# Mutating a helical minibinder against a clostridial DUF2922 protein

The target is a DUF2922 domain-containing protein from Clostridia. Its binding site spans strands, loops and a helix, with hydrophobic side chains set among charged ones.

Target sequence: MKVLEMIFTNQQGKNVTIRVREPKEGLTKAEVDAVMNLIVTKNIFTSNGGDLVAVKGSRIVDRIVTEF

Starting binder, 94 residues: ERRERRRRRFREEMEEILEEIQEIVLDPKDEDGIARAIKRIKERYREEIRRRRREQRRRQPEVERDDDDEEERRLEELLSVLLELVFILYGPAQ

Predicted complex (target, then binder):
Amino acid sequence: MKVLEMIFTNQQGKNVTIRVREPKEGLTKAEVDAVMNLIVTKNIFTSNGGDLVAVKGSRIVDRIVTEF
Amino acid sequence: ERRERRRRRFREEMEEILEEIQEIVLDPKDEDGIARAIKRIKERYREEIRRRRREQRRRQPEVERDDDDEEERRLEELLSVLLELVFILYGPAQ
């Protein structure tokens, strides 16, 4: 299972992570950057520490579980 | 206060719709479900906007048009941004 983690800084300087499960195959850094910029610029999310004001980083976490 | 109560209720309803979008996008159960969710949310959002306009006209047809237009524009912008996010994150690869 792949999870996209987008990390932002709020108005109090604290990190806020937005997680998206199972993004499309072939998602590019440019597309992720576009998403994060939209989130900050359009101010569509908020947190207990205020609005999200800056992009900090992003990553994809690919979790593979093998049971025997 | 009555005016603020109406804005809060309308905002709460729109935030509930946006939260539903986030839950569907952030934890989708199937790929067809995402497309269905987007279509349903578009229709629900448009229906809520129309319902709110009709209620406002009945109660105060000559007052608060500017406030309603600005709030509607903001909500339309939020929905448009969310749909763009969904398309980028789950739409066909370029």
């Amino acid at each position: 299972m792949k999870v996209l983690e987008m990390i932002f800084t709020n108005q109090q300087g604290k990190n806020v992570t937005i997680r998206v499960r199972e993004p499309k195959e072939g998602l590019t850094k440019a597309e992720v950057d576009a998403v994060m910029n939209l989130i900050v610029t359009k101010n569509i999310f908020t947190s207990n520490g205020g609005d999200l004001v800056a992009v900090k980083g992003s990553r994809i976490v690919d979790r593979i579980v093998t049971e025997f | 206060e009555r005016r603020e109560r109406r804005r809060r209720r309308f905002r709460e309803e729109m935030e509930e719709i946006l939260e539903e979008i986030q839950e569907i996008v952030l934890d989708p159960k199937d790929e067809d479900g995402i497309a269905r969710a987007i279509k349903r949310i578009k229709e629900r959002y448009r229906e809520e906007i129309r319902r709110r306009r009709r209620e406002q006209r009945r109660r105060q047809p000559e007052v608060e048009r500017d406030d309603d237009d600005e709030e509607e524009r903001r909500l339309e912008e939020l929905l448009s941004v969310l749909l763009e996010l969904v398309f980028i994150l789950y739409g066909p690869a370029q």

All structures and binding effects here are computed estimates, pending experimental confirmation. Every mutation is in the binder, and each mutant is compared with the reference, the best design so far. At the start, the binder engages the target through helix 3 and the tail that follows it.

## Helix 3

The first mutant combines L78→F, E84→Q, L89→D and G91→A. L78 rests on target I44, E84 on target L38, and G91 grazes target K24. L89 sits among target V20, L27 and V35 and forms a backbone hydrogen bond with K24. Where these mutations are made, predicted affinity slips. No reliable pose emerges, possibly because aspartate brings a charge into a hydrophobic pocket.

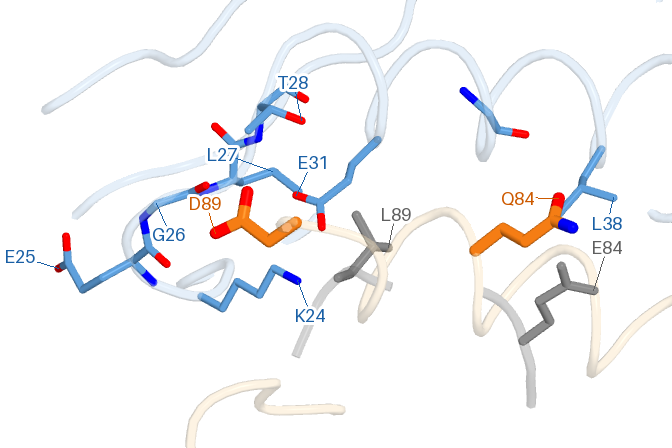
L89→D and E84→Q overlaid on the earlier pose near target K24, L27 and L38, with old side chains gray, new ones orange and target residues blue. Throughout, dashed lines are the polar contacts of just the one model drawn; the discussion ignores those that don't recur across predictions.

Next come D27→N, at a loop position without steady contact, and Y90→F. Y90 lies against target V20, E22 and P23 and hydrogen-bonds to the R21 backbone. The variant keeps roughly its predicted affinity and is not adopted. The pose shifts, and F90 retains the packing without the hydrogen bond, suggesting that the ring matters more than the hydroxyl.

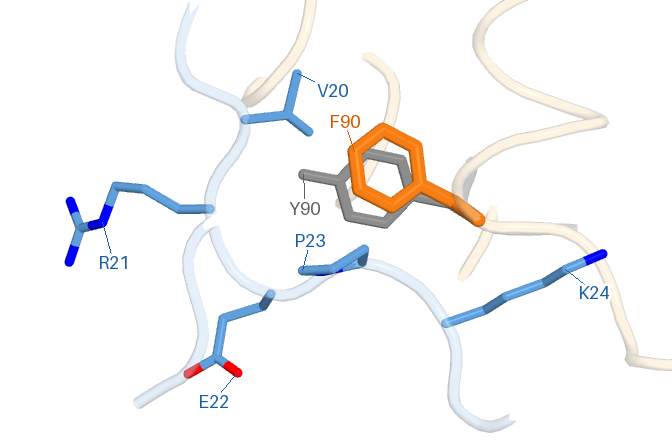
Y90→F beside target V20, R21, E22 and P23.

L78→M and L89→E replace the leucines facing target I44 and the V20 pocket, respectively. The pair is predicted to make the binder bind worse. The pose is uncertain, and burying a carboxylate is again a plausible cost.

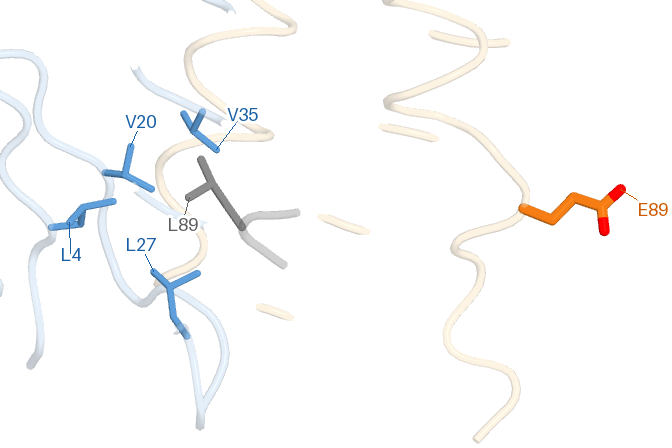
L89→E overlaid on the earlier pose, with target L4, V20, L27 and V35.

L78→W and L89→Y alter the same leucines, alongside R74→H, which has no steady partner, and E77→D, at a salt bridge to target K42. In this model, they appear to leave the binder worse at binding. No dependable pose forms. Tryptophan's bulk or a buried tyrosine hydroxyl could be responsible, but the effects cannot be separated.

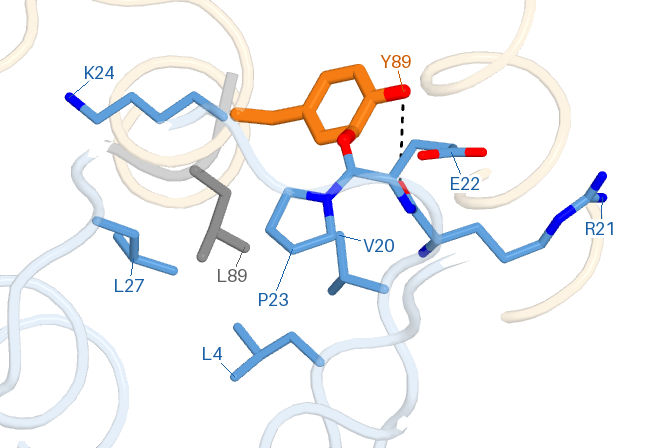
L89→Y near target L4, V20, P23 and L27.

## Helix 1 and the tail

E15→Y and L26→V change helix 1 residues that have no steady target contact. The predicted effect is a large improvement, and this mutant becomes the reference. Y15 packs against target I18 and F45 and hydrogen-bonds to the T46 backbone, while V26 meets target R21. Binder E19 gains a salt bridge to R21, and binder Q22 reaches target V20 and the R21 backbone. Helix 1 now supplies a second binding surface, plausibly anchored by a ring that suits this hydrophobic patch better than glutamate, although neither mutation is tested alone.

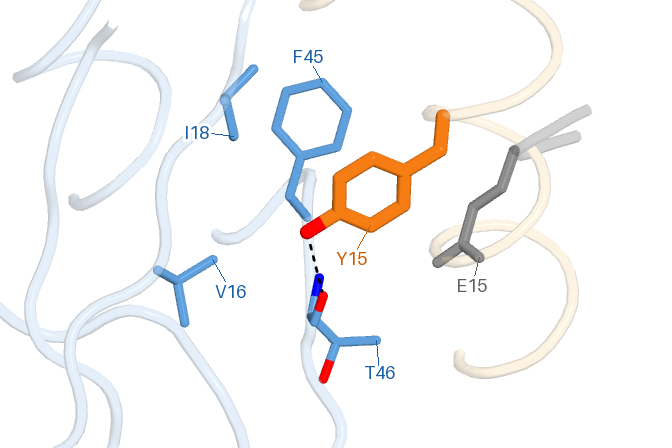
E15→Y with target V16, I18, F45 and T46, the old binder overlaid on the new pose.

R11→K and E23→D follow. R11 forms a salt bridge with target D51, and E23 only brushes target R21. With both mutations, predicted affinity is preserved, and the reference stands. K11 keeps the bridge and adds contacts with target T46 and the N43 backbone, while D23 pairs with R21. These exposed interactions may gain little over contact with water.

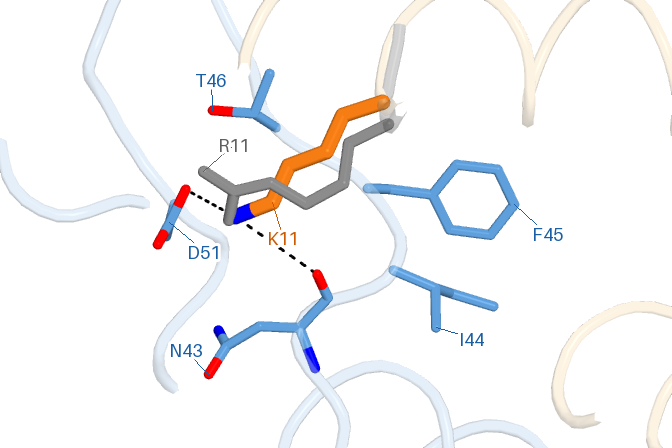
R11→K with target N43, T46 and D51.

R11→K, at the bridge to target D51, is next paired with G91→S, where glycine skims target K24. This variant also keeps about the same computed affinity and is set aside. K11 lies along target N43 to T46, and the S91 backbone hydrogen-bonds to K24. Conserving the charge at 11 seems to preserve its role.

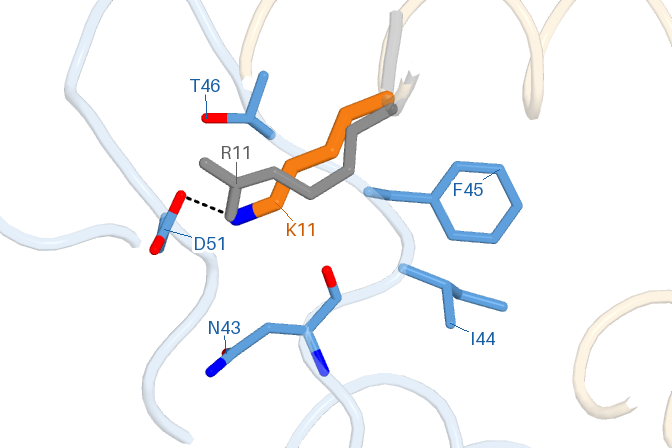
R11→K alongside target N43 to T46 and D51.

R11→K and G91→L revisit the residues facing target D51 and K24. They are predicted to make the binder bind better, and both enter the reference. K11 holds the salt bridge and contacts target N43, I44 and T46, and binder R8 gains a hydrogen bond to the target S47 backbone. The preceding mutant differs only at 91, which points to leucine. The contacts do not explain its advantage, since L91 makes the same backbone bond to K24 as serine.

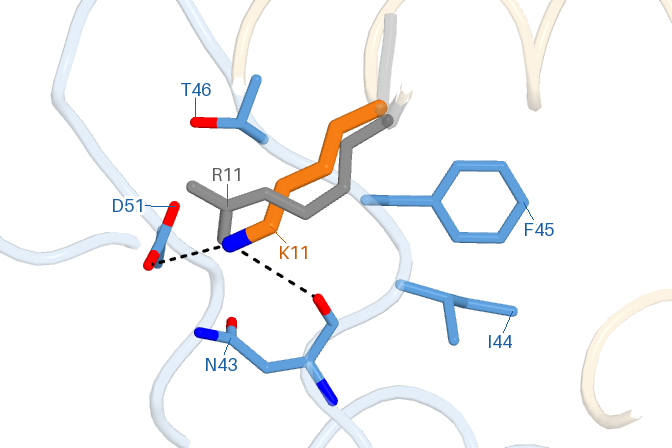
R11→K near target N43, I44, T46 and D51.

## The faces of helices 1 and 3

M14→A shortens a residue resting on target F45. It comes with I88→T, where isoleucine packs against target E31 and V35 and bonds to K24 through its backbone. The binder appears worse at binding in this model. Both positions keep their partners and binder V81 gains target L38, but K11 loses its bond to the target N43 backbone. The smaller side chains probably bury less hydrophobic surface.

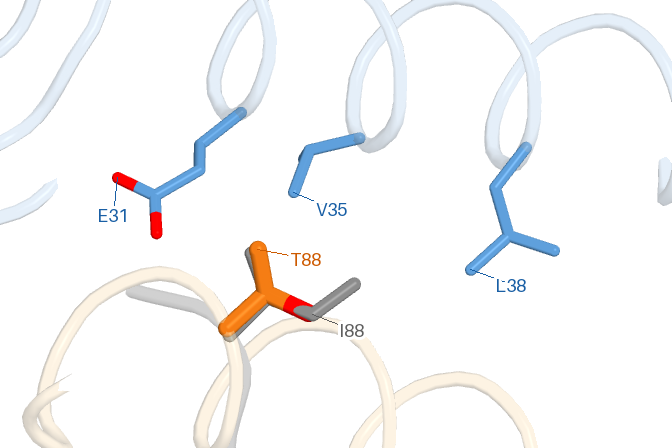
I88→T facing target E31, V35 and L38.

The next mutant carries E23→N, E77→G, L78→T and L89→F. E23 and E77 lightly touch target R21 and K42, respectively, L78 rests on target I44, and L89 contacts target L4, V20, L27 and V35. The predicted result is an improvement, and all four are carried forward. F89 additionally reaches target M6 and V32, N23 hydrogen-bonds to R21, T78 stays on I44, and G77 barely meets K42. Binder M14, Q22 and V26 gain contacts, while K11, L82 and L85 lose some. A ring without tyrosine's hydroxyl may fill the pocket more fully, though its contribution is not isolated.

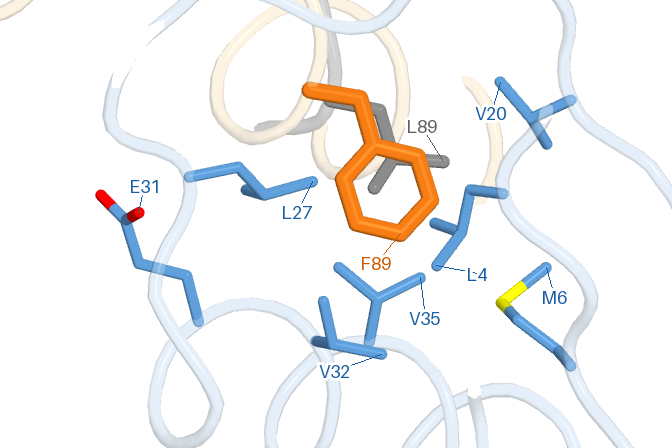
L89→F among target L4, M6, V20, L27, V32 and V35.

K11→Y, M14→V, Q22→V and T78→Y are then combined. K11 spans target N43 to T46 and pairs with D51, M14 covers target I44 and F45, and T78 touches I44. Q22 packs against target V20 and R21 and hydrogen-bonds to the R19 and R21 backbones. Predicted affinity falls sharply, and no reliable pose remains. The new side chains can supply neither the salt bridge nor glutamine's bonds, which may account for the loss.

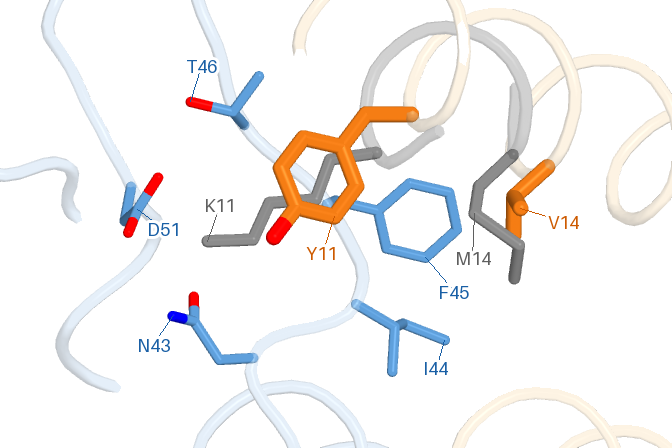
K11→Y and M14→V overlaid on the earlier pose, with target I44, F45 and D51.

Q22→V, at the contact with target R19 to R21, recurs with A35→R, a helix 2 position lacking steady contact. The variant loses much of its predicted affinity, and its pose is unresolved. Valine has no amide to bond to the strand, though arginine might also disturb the binder's fold.

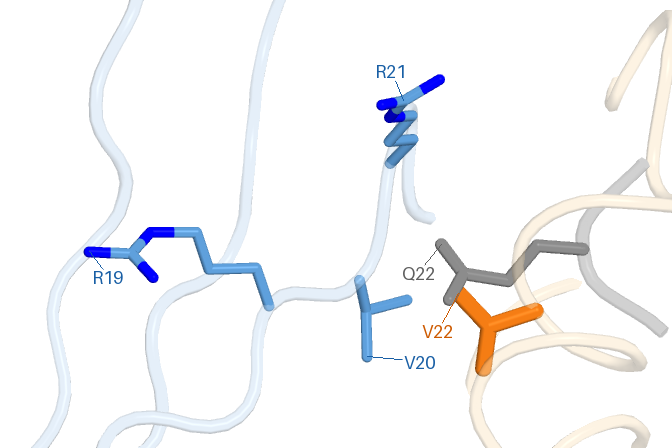
Q22→V beside target R19, V20 and R21.

K11→Q and E19→L change the partners of target D51 and R21. They accompany V81→H, at a contact with target L38, I39, K42 and I44, and I88→W, next to target E31 and V35. The binder is predicted to bind far worse, with no trustworthy pose. Removing salt bridges while crowding the target helix is a likely explanation.

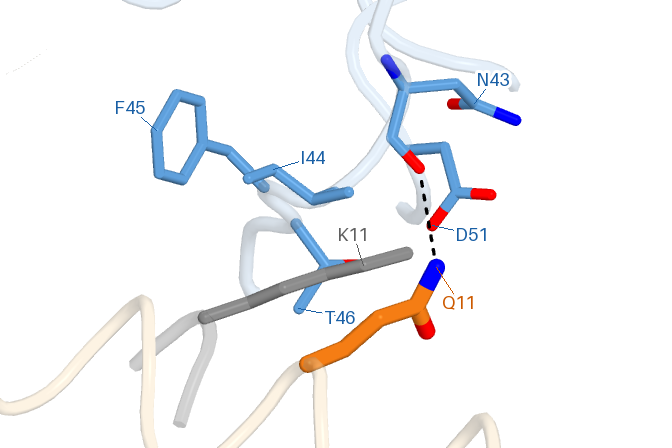
K11→Q near target N43, T46 and D51.

E47→A, in helix 2 and without steady contact, is paired with I88→T, facing target E31 and V35. In this model, the binder appears much worse at binding. T88 keeps its partners and K11 gains a bond to target N43, but Q22 loses packing on target R21 and T78 leaves target I44. Threonine may suit V35 poorly, yet the contacts do not explain so large a drop.

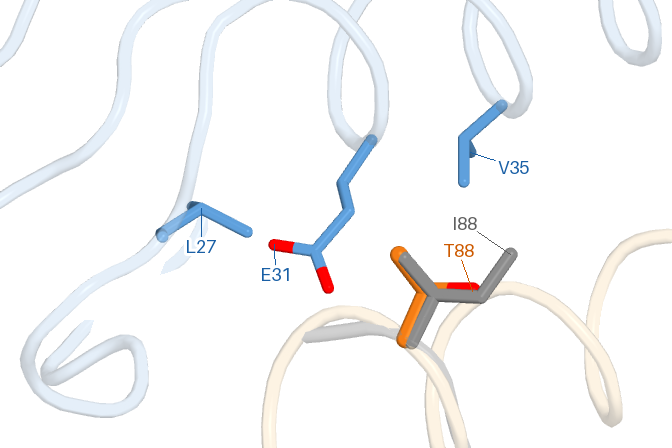
I88→T with target L27, E31 and V35.

## The target's strand and F45 loop

K11→S, Y15→F, L18→W and F89→I are made together. K11 pairs with target D51, Y15 contacts target I18, F45 and T46, L18 grazes target I18, R19 and F45, and F89 fills the pocket. The predicted effect is a large impairment. S11 touches only T46, F15 only F45, and I89 loses target L4, M6, L27 and V32 while gaining P23. New packing by W18 on target V20 and F45 apparently cannot offset the weakened anchors.

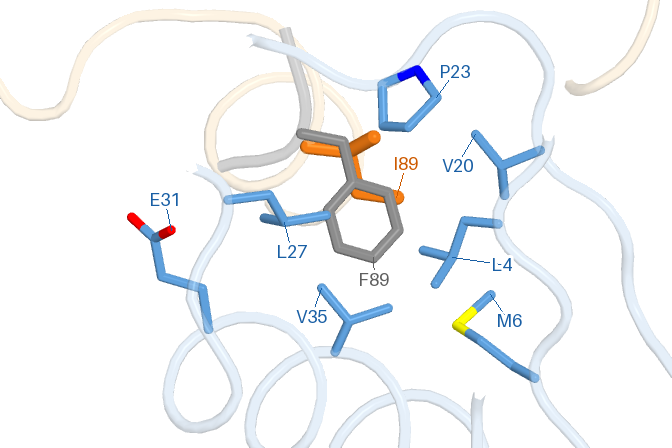
F89→I among target L4, M6, V20, P23, L27 and V35.

M14→A, over target I44 and F45, is combined with S80→E, which has no steady partner. Computed affinity drops steeply. A14 keeps F45 but loses I44, and K11 loses F45. New salt bridges from E80 to target K42 and from binder R7 to target D51 seem a poor exchange for that packing.

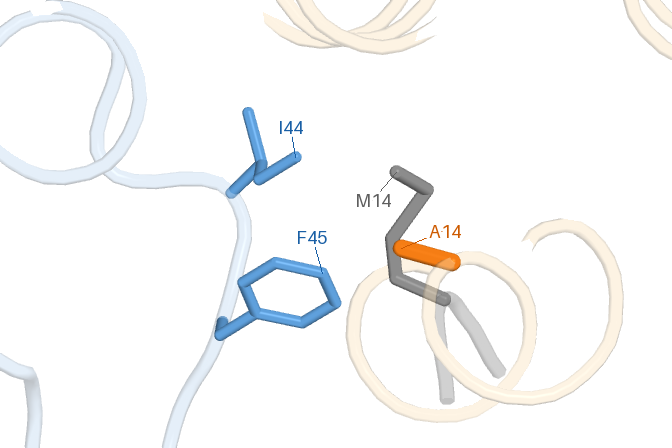
M14→A with target I44 and F45.

S80→E, at the same free position, is next joined by Q22→V, at the bonds to the target R19 and R21 backbones. The variant loses predicted affinity by a wide margin. V22 touches only target V20, binder E19 loses its bridge to R21, and V26 leaves target E22. E80 again pairs with target K42. Helix 1 probably loosens without glutamine, although a cost from E80 cannot be excluded.

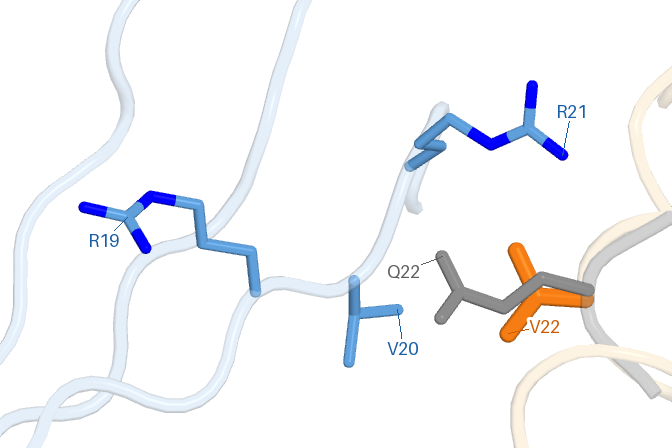
Q22→V against target R19, V20 and R21.

M14→A, at target I44 and F45, is paired with N23→D, where asparagine hydrogen-bonds to target R21. These mutations are predicted to make binding far worse. D23 forms a salt bridge with R21, while A14 again loses I44. Every mutant containing A14 fares worse, which suggests that methionine's reach matters.

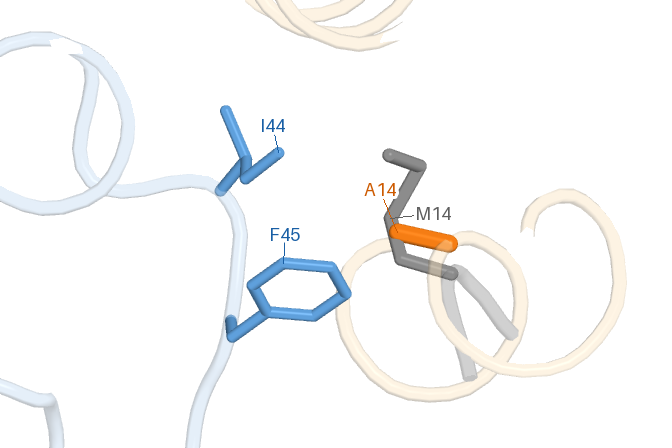
M14→A beside target I44 and F45.

## The assembled interface

The best design carries R11→K, E15→Y, E23→N, L26→V, E77→G, L78→T, L89→F and G91→L. It is predicted to bind far better than the starting binder, with a confidently modelled interface.

Final sequence: ERRERRRRRFKEEMYEILEEIQNIVVDPKDEDGIARAIKRIKERYREEIRRRRREQRRRQPEVERDDDDEEERRLEGTLSVLLELVFIFYLPAQ

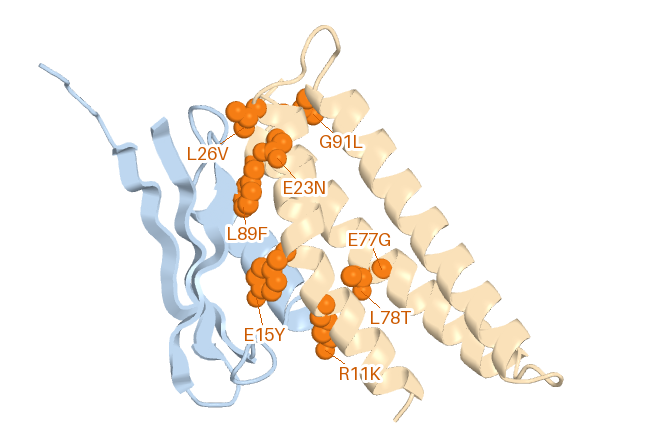
The final complex, with the target pale blue, the binder pale orange and side chains that differ from the start as orange spheres.

The predictions favor a binder that engages this target with both helices 1 and 3, although most positions are tested only in combination. On helix 3, they favor phenylalanine at 89 for the pocket around target L4, M6, V20, L27, V32 and V35. Aliphatic residues at 81, 85 and 88 line the target helix, an aromatic ring at 90 covers target V20 to P23, and leucine is preferred at 91 in the tail.

On helix 1, they favor a positive charge at 11 for target D51, methionine at 14 over target I44 and F45, and tyrosine at 15 against target I18, F45 and T46. Glutamine at 22 bonds to the target strand's backbone, with E19, N23 and V26 gathered around target R21.

The models argue against acidic residues or tyrosine at 89, bulky residues at 78, threonine at 88, and shortening M14 or Q22. Extra surface salt bridges are not predicted to make up for lost packing or lost bonds to the target backbone.